Researcher: The target is a STAS domain-containing protein from Shewanella: MTDQTIKLDSELTIRNIQPIFARLSELLTHDKLLHIDVSQLSRVDTAGAQLLYLFSQTCNARSLKVEWQGGQPELRSNLKSLGIVIPELQSDTQEKML

The starting antibody Fv, with its heavy (HC) and light (LC) chains each numbered sequentially, is: VH: QVQLQESGPGLVAPSQSLSITCTVSGFSLTKYNVNWVRQPPGKGLEWLGMISSYGYTTYNSALKSRLSISKDNSKSQVFLKMNSLHTDDTARYYCARRLYRYLKYWGQGTTLTVSS VL: DIVLTQSPASLSASVGETVTITCRASGNVYVYLAWYQQKQGKSPQLLVYYTDDLMDGVPSRFSGSGSGTQYSLKINSLQPDDFGSYYCQHRRGGIITFGGGTKLEIK

Folding the sequences together gives this model.
């Protein structure tokens, strides 16, 4: 199994969204297991939440293999308050890499 | 080398309570979730619930009212407690650790018989 | 929550035969379906994940396939070691669901 990883910092907002959008878009071109590490991510605005949602939906539509790491309660609450649900984040934070 | 090992009472009377211990090694309970699964004799696998690395629990909705999962991180132990036992609770009980969405590491299981 | 329905519930076959076991999901599970093998008296072992990826050490005569709500596990050229029970599995929202199982017995 070949992996590709992106690790997000503490914020995903309109201020920093462009390079993250570009990186996530590049991941969509690979036929690999995608790791999205949001373990340090705590603050999102509407733009950030919509990007994560769109990415998740696109991955499902294309049958891409995606594993989310993290999803602290604060992140999940913040997404919910913005009206965004990403089912993969609802469960837990917990697969630690090697 | 990830290892999980279950231990329990073996035989319990109906209406009593069960406590099964999962002792883990090769990983930290502060970093990984642990799941419980049971299998009645000759029947299929039934997921019971899990406890997360942060201590949150999720349970099988059909059994939720009778189940409690807890852990002691410092002792590397996870505990499954089930109240109001029935003979239908007779099964082999496993603890397991996930790799991604899948249960890769399983204990050998411990058999519980509920009989008068 | 997703319900997984396996068929057949039991199957008899001879060494050398090819068999197919199916798993039907009550909703779209995308690529996220796994298969487990359980030999008599042993713990289950993860066999296939992400629909068609084999665990290390699993012979290539095993193959998984499917999408949406319809999934299959195919075993070519059955060997004596392949007899036992097989379960499909899905995880969503922290909930793990198993199929009812398929018992593969020697004819």
């Amino acid at each position: 199994m070949t992996d590709q990883t992106i690790k997000l910092d503490s914020e995903l907002t309109i201020r920093n969204i462009q390079p993250i959008f570009a990186r996530l878009s590049e991941l969509l071109t690979h036929d690999k297991l995608l790791h999205i590490d949001v373990s340090q991510l705590s603050r999102v605005d509407t733009a950030g939440a919509q990007l994560l949602y769109l990415f998740s939906q696109t991955c499902n539509a294309r049958s891409l293999k995606v594993e989310w790491q993290g999803g602290q309660p604060e992140l999940r609450s913040n997404l919910k308050s913005l009206g965004i649900v990403i089912p993969e984040l609802q469960s837990d934070t917990q697969e630690k890499m090697l | 080398q990830v290892q999980l090992q279950e231990s329990g009472p073996g035989l319990v009377a109906p209406s009593q309570s069960l406590s099964i211990t999962c002792t883990v090694s090769g990983f930290s309970l502060t970093k990984y979730n642990v799941n419980w699964v049971r299998q009645p004799p000759g029947k299929g696998l039934e997921w019971l619930g899990m406890i997360s690395s942060y201590g949150y629990t999720t349970y099988n909705s059909a059994l939720k009212s009778r189940l409690s999962i807890s852990k002691d991180n410092s002792k590397s132990q996870v505990f499954l407690k089930m109240n109001s036992l029935h003979t239908d609770d007779t099964a082999r009980y496993y603890c397991a650790r996930r790799l991604y969405r899948y249960l890769k590491y399983w204990g050998q299981g411990t058999t519980l018989t509920v009989s008068s | 929550d997703i319900v997984l329905t396996q068929s057949p519930a039991s199957l008899s076959a001879s060494v050398g035969e090819t068999v197919t076991i199916t798993c039907r999901a009550s909703g779209n599970v995308y690529v996220y379906l796994a298969w487990y093998q359980q030999k008599q008296g042993k713990s289950p072992q993860l066999l296939v994940y992400y629909t068609d990826d084999l665990m290390d050490g699993v012979p290539s005569r095993f193959s998984g396939s499917g999408s949406g709500t319809q999934y299959s596990l195919k075993i070519n050229s059955l060997q004596p070691d392949d007899f036992g029970s097989y379960y499909c599995q899905h995880r969503r929202g922290g909930i793990i669901t198993f199929g009812g199982g398929t018992k593969l017995e020697i004819k």

Modeller: All structures and binding outcomes here are computed predictions, not laboratory measurements.

Researcher: HC Tyr32 hydrogen-bonds to the backbone of target Lys96, and HC Ser53 grazes target Thr93 and Gln94. Does HC Tyr32→Val + HC Ser53→Thr tend to improve or spoil binding?

Modeller: It is predicted to do neither. The valine rests against target Glu95, and the threonine just reaches Thr93. The lost hydrogen bond seems dispensable or compensated.

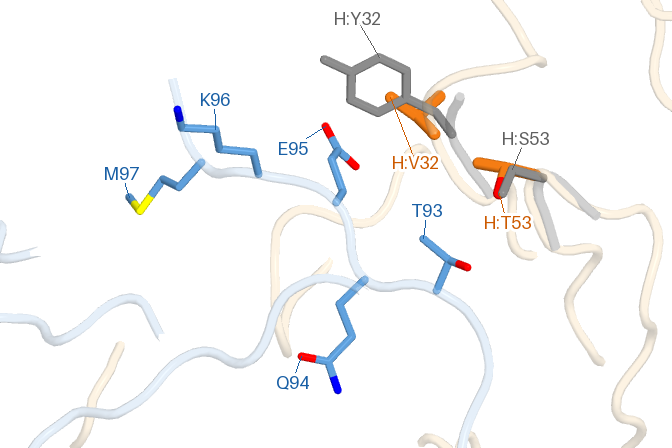
HC Tyr32→Val + HC Ser53→Thr beside target Thr93 to Met97, with old side chains gray, new ones orange and target residues blue. Each close-up shows one of several predicted models, with close polar atoms joined by dashes; the text counts only contacts that most of the models share.

Researcher: HC Tyr100 lies against target Leu33, His35, Glu67, Glu95 and Met97, its backbone bonding to Glu95. HC Asn33 and LC Asp52 skim target Asp92 and Lys65, respectively. How does HC Asn33→Arg + HC Tyr100→Leu + LC Asp52→Leu affect the favourability of binding?

Modeller: It falls sharply in the prediction, with no reliable placement of the antibody. Leucine may be unable to cover the ring's broad patch, but any of the three edits could be responsible.

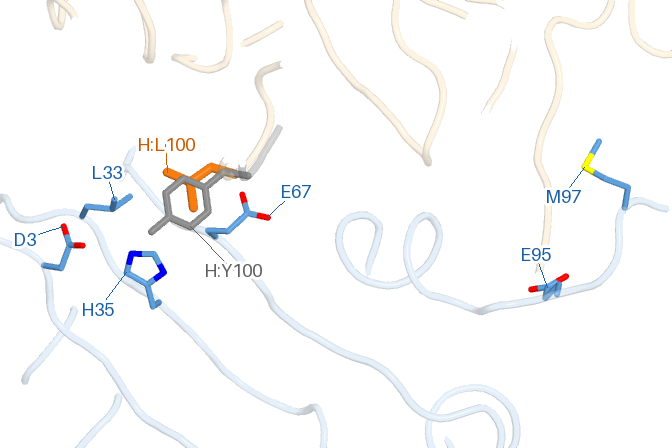
HC Tyr100→Leu with target Leu33, His35, Glu67, Glu95 and Met97.

Researcher: LC Tyr32 hydrogen-bonds to the backbone of target Leu64 and Val66 and leans on Lys65, while LC Gly94 brushes target Ser91. What is the expected outcome of LC Tyr32→Ile + LC Gly94→Leu?

Modeller: Likely much impaired relative to the starting design, and the binding arrangement becomes uncertain. Isoleucine's side chain cannot make those hydrogen bonds, though the added leucine could also contribute.

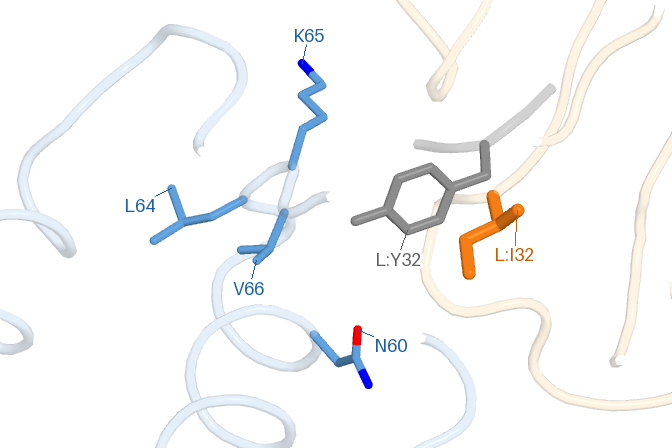
LC Tyr32→Ile with target Asn60, Leu64, Lys65 and Val66.

Researcher: Would LC Tyr32→Asn alone, replacing that same backbone-binding tyrosine, strengthen the grip?

Modeller: No, the predicted grip is far weaker, again without a trustworthy pose. Polarity alone seems insufficient: the site probably needs a ring long enough to carry a hydroxyl to the target's backbone.

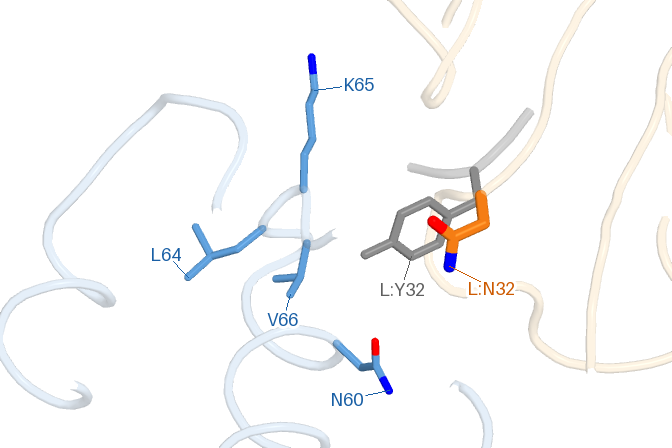
LC Tyr32→Asn with target Asn60, Leu64, Lys65 and Val66.

Researcher: LC Arg91 hydrogen-bonds to target Ser91, which LC Gly94 only brushes. Is LC Arg91→Lys + LC Gly94→Tyr a neutral change?

Modeller: No, it is predicted to be beneficial, and becomes the best design so far. The lysine hardly reaches target Gln90, but the tyrosine packs against it and hydrogen-bonds to Arg76. The antibody shifts, bringing HC Lys31 and HC Tyr32 onto target Thr93, and HC Asn33 onto Asp92. The gain may come from this reseating, and neither edit can take sole credit.

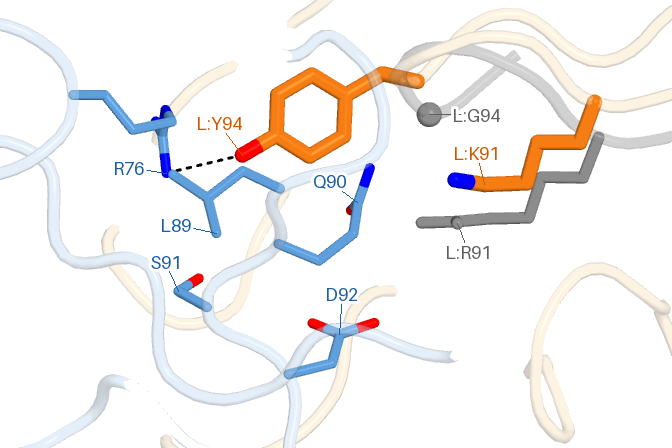
LC Arg91→Lys + LC Gly94→Tyr with target Arg76, Gln90, Ser91 and Asp92.

Researcher: HC Ser53 now skims target Ser91 and Asp92. HC Tyr54 covers target Pro73 and Ser91 and hydrogen-bonds to Arg76. HC Tyr100 spans target Leu33, His35, Glu67 and Gln94 to Met97, bonding to Gln94 and Met97. Does HC Ser53→Ile + HC Tyr54→Gln + HC Tyr100→Phe help or hurt?

Modeller: It tends to hurt predicted binding. The isoleucine finds no lasting partner, and the glutamine only grazes target Asp92. Phenylalanine retains Leu33, His35, Glu67 and Met97 but loses the hydrogen bonds. The combined loss of polar contacts is a plausible cause.

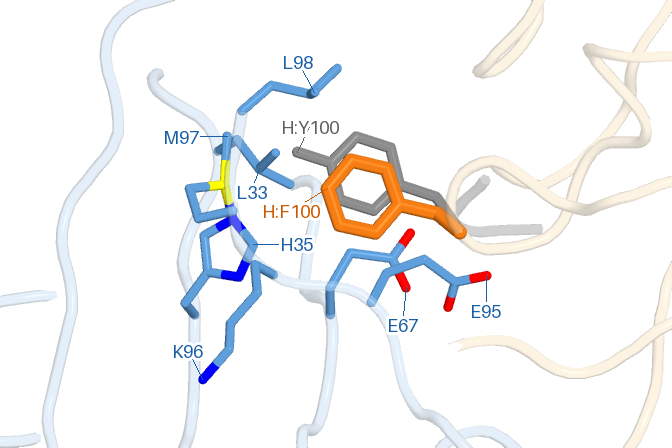
HC Tyr100→Phe with target Leu33, His35, Glu67 and Glu95 to Leu98.

Researcher: HC Tyr32 rests on target Thr93. What does HC Tyr32→Phe do to the favourability of binding?

Modeller: It is essentially unaffected in the model. The contact with Thr93 becomes lighter, and the hydroxyl, which has no bond to the target here, is apparently expendable.

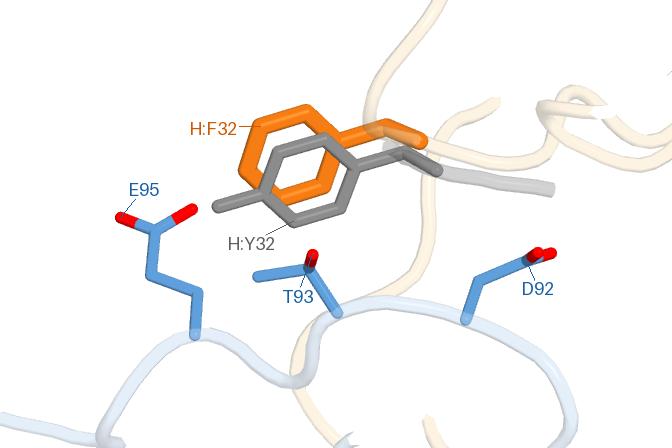
HC Tyr32→Phe with target Asp92, Thr93 and Glu95.

Researcher: HC Lys104 has no persistent target contact. With HC Tyr32 still on target Thr93, what do you expect from HC Tyr32→Phe + HC Lys104→Leu?

Modeller: Likely comparable to the best design so far. The phenylalanine packs against target Thr93 and Glu95, and the leucine against Met97. HC Arg101 gains packing on target Glu67, while HC Tyr105 loses its hydrogen bond to Glu95, so the changes may cancel.

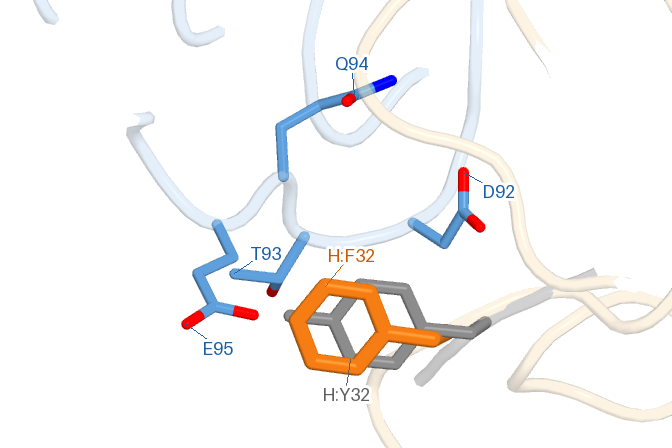
HC Tyr32→Phe with target Asp92, Thr93, Gln94 and Glu95.

Researcher: Would HC Tyr54→Glu tighten the hold, replacing the ring that touches target Pro73 and Ser91 and hydrogen-bonds to Arg76?

Modeller: No, predicted binding stays roughly where it was. Glutamate forms a salt bridge with Arg76 but gives up the packing, apparently an even trade.

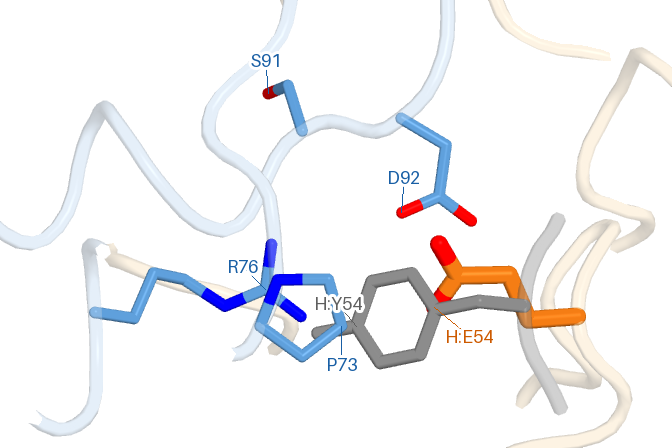
HC Tyr54→Glu with target Pro73, Arg76, Ser91 and Asp92.

Researcher: HC Tyr32 sits on target Thr93, and HC Asn33 packs against and hydrogen-bonds to target Asp92. Is HC Tyr32→Asn + HC Asn33→Arg neutral?

Modeller: No, it is modelled as detrimental. The arginine forms a salt bridge with Asp92, but the new asparagine loses touch with the target. Also gone are the backbone bond from HC Lys31 to target Thr93, HC Tyr54's packing on Ser91 and HC Tyr105's bond to Glu95. The charge pair seems not to repay that disruption.

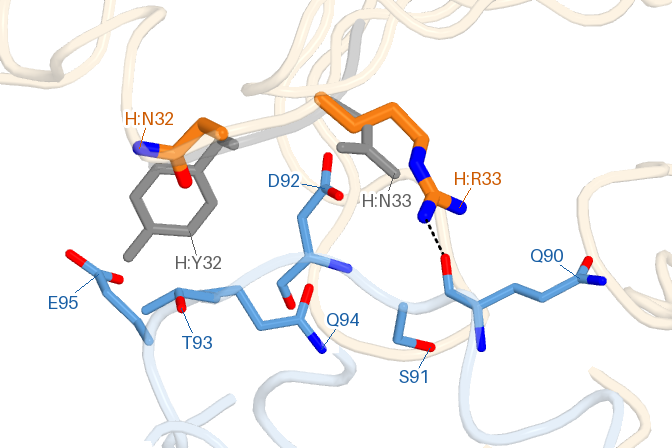
HC Tyr32→Asn + HC Asn33→Arg with target Gln90 to Glu95.

Researcher: HC Ser53 lightly touches target Ser91 and Asp92, while HC Tyr56 and HC Lys104 make no stable target contact. Does HC Ser53→Asn + HC Tyr56→Ser + HC Lys104→Leu improve or spoil binding?

Modeller: It greatly improves predicted binding, and this variant becomes the best design so far. The asparagine hydrogen-bonds to the side chain and backbone of target Ser91 and packs against Ser91 and Asp92. The other two new residues stay out of steady contact. Elsewhere, HC Arg98 gains packing on target Gln90, and HC Tyr105 loses its bond to Glu95. The amide's extra reach is an appealing explanation, but this variant does not isolate it.

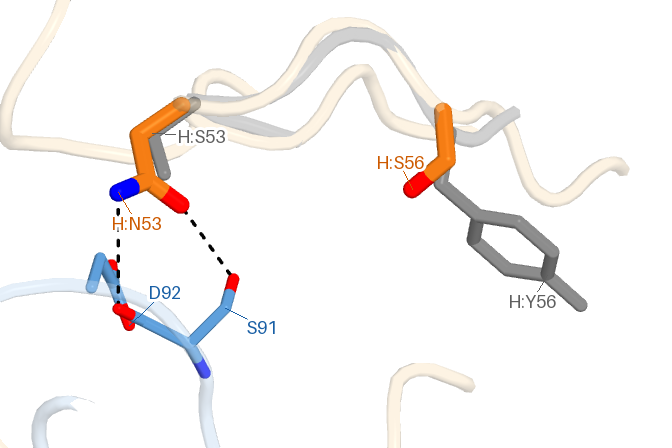
HC Ser53→Asn + HC Tyr56→Ser with target Ser91 and Asp92.

Researcher: HC Asn33 sits against target Asp92, bonding through both side chain and backbone. How does the favourability of binding respond to HC Asn33→His?

Modeller: It goes down steeply in the prediction. Histidine scarcely contacts Asp92, and HC Asn53 loses its packing and its bond to the backbone of target Ser91. This spot probably needs a compact polar group, which would also fit the setbacks in both variants carrying arginine here.

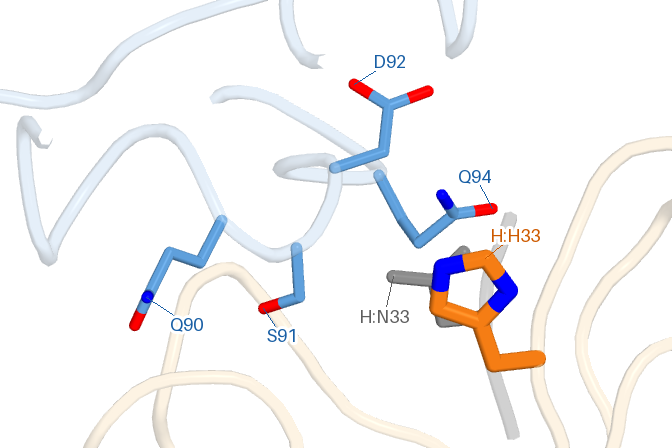
HC Asn33→His with target Gln90, Ser91, Asp92 and Gln94.

Researcher: HC Tyr54 now lies against target Gln72, Pro73 and Ser91. What is expected of HC Tyr54→Glu in this background?

Modeller: Likely improved, making it the best design so far. Glutamate keeps contact with Pro73, forms a salt bridge with Arg76 and hydrogen-bonds to Ser91. HC Arg98 gains a bond to target Gln90 and LC Lys91 a salt bridge with Glu88, although HC Asn33 and HC Asn53 shed some contacts. Earlier, this edit displaced a tyrosine already bonded to Arg76. Here it adds a missing interaction, which may explain the difference.

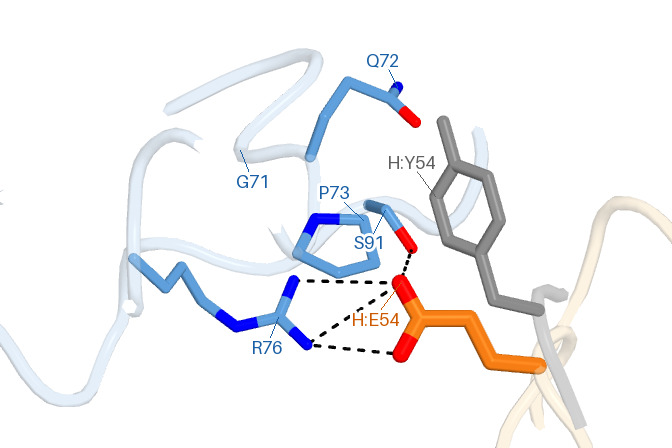
HC Tyr54→Glu with target Gln72, Pro73, Arg76 and Ser91.

Researcher: HC Arg97 forms a salt bridge with target Glu95, and HC Leu99 packs against Glu95 and Met97. HC Tyr100 covers target Leu33, His35, Glu67, Lys96 and Met97, bonding to Gln94, Glu95 and Met97. Would HC Arg97→Asn + HC Leu99→Lys + HC Tyr100→Asn strengthen the grip?

Modeller: No, it is predicted to weaken it severely. HC Asn97 only skims target Leu98, HC Lys99 keeps just Met97, and HC Asn100 just Glu67. HC Lys31 and HC Tyr32 also let go of target Thr93. New bonds from LC Tyr94 to target Ser91 seem a poor exchange for the ring and salt bridge together.

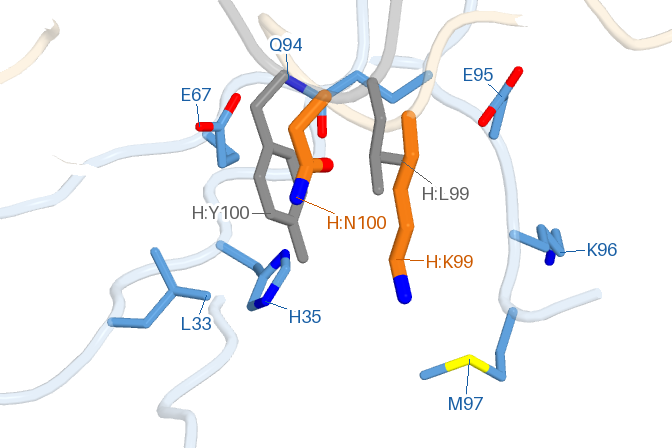
HC Leu99→Lys + HC Tyr100→Asn with target Leu33, His35, Glu67 and Gln94 to Met97.

Researcher: HC Leu99 touches target Glu95 and Met97, and LC Tyr32 bonds to the backbone of target Leu64 and Val66. Is HC Leu99→Phe + LC Tyr32→Phe neutral?

Modeller: No, it is highly detrimental in the model. LC Phe32 has no hydroxyl for those bonds and merely grazes target Asn60 and Leu64. HC Phe99 keeps Met97, but HC Tyr100 loses its packing there. The missing hydroxyl fits the other losses at LC position 32, though the bulkier HC residue may share the blame.

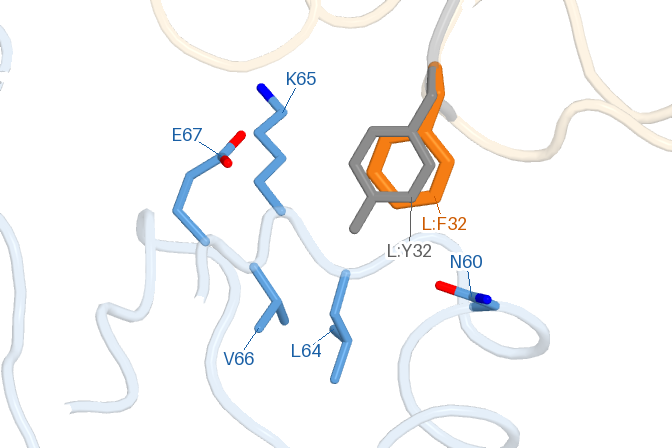
LC Tyr32→Phe with target Asn60 and Leu64 to Glu67.

Researcher: HC Tyr32 now packs against target Thr93 and Glu95 and hydrogen-bonds to Glu95. Does HC Tyr32→Phe tend to improve or spoil binding?

Modeller: Neither, by the prediction. The ring keeps both packing contacts. Its hydrogen bond disappears, as does one from LC Lys91 to target Gln90, suggesting that these add little.

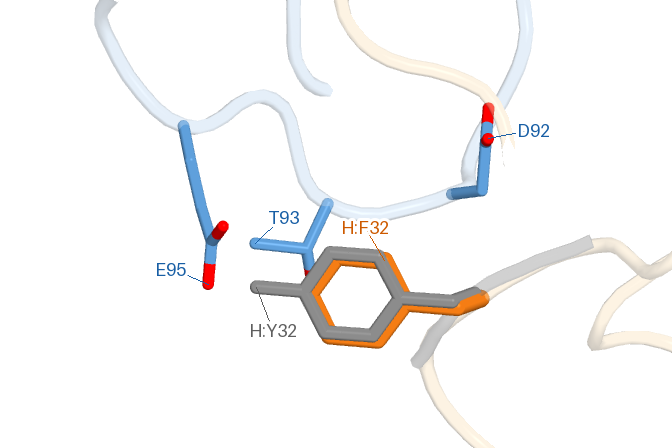
HC Tyr32→Phe with target Asp92, Thr93 and Glu95.

Researcher: HC Lys31 bonds to target Thr93 through its backbone. LC Tyr50 lies against target Leu33, Lys65 and Glu67 and hydrogen-bonds to Glu67. How does HC Lys31→Asn + LC Tyr50→His affect the favourability of binding?

Modeller: The computed favourability is about the same, probably because both replacements preserve those contacts. Backbone bonds need no particular side chain, and histidine is another ring able to hydrogen-bond.

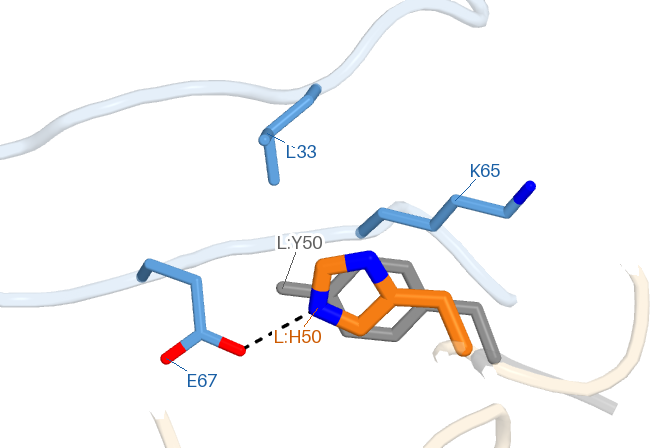
LC Tyr50→His with target Leu33, Lys65 and Glu67.

Researcher: Which design is best overall?

Modeller: The one carrying HC Ser53→Asn + HC Tyr54→Glu + HC Tyr56→Ser + HC Lys104→Leu + LC Arg91→Lys + LC Gly94→Tyr. It is predicted to bind far better than the start, with a confidently modelled interface: VH: QVQLQESGPGLVAPSQSLSITCTVSGFSLTKYNVNWVRQPPGKGLEWLGMISNEGSTTYNSALKSRLSISKDNSKSQVFLKMNSLHTDDTARYYCARRLYRYLLYWGQGTTLTVSS VL: DIVLTQSPASLSASVGETVTITCRASGNVYVYLAWYQQKQGKSPQLLVYYTDDLMDGVPSRFSGSGSGTQYSLKINSLQPDDFGSYYCQHKRGYIITFGGGTKLEIK

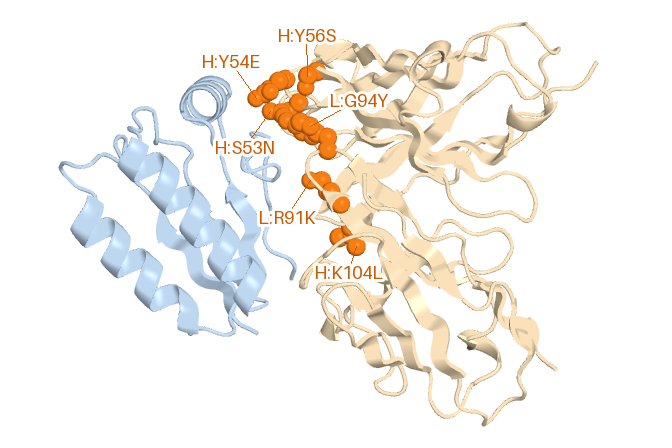
The whole final complex, with the target pale blue, the binder pale orange and side chains that differ from the start as orange spheres.

Researcher: What does this target want from a binder?

Modeller: The predictions favor tyrosine at LC 32, bonding to the backbone of target Leu64 and Val66. They also favor tyrosine at HC 100, spanning target Leu33, His35, Glu67 and Met97, though it was only changed alongside other residues.

Along the target's tail, they favor compact amides at HC 33 and 53 for Ser91 and Asp92, and HC Leu99 against Met97. The favored design pairs HC Glu54 with target Arg76, and HC Arg97, HC Arg98, HC Arg101 and LC Lys91 with target Glu95, Asp92, Glu67 and Glu88, respectively. LC Tyr94 adds packing on target Gln90.

HC 31, HC 32 and LC 50 appear to tolerate substitutions that keep their backbone bonds or packing. The predictions argue against bulkier residues at HC 33, and against removing the ring or hydroxyl at LC 32 or HC 100.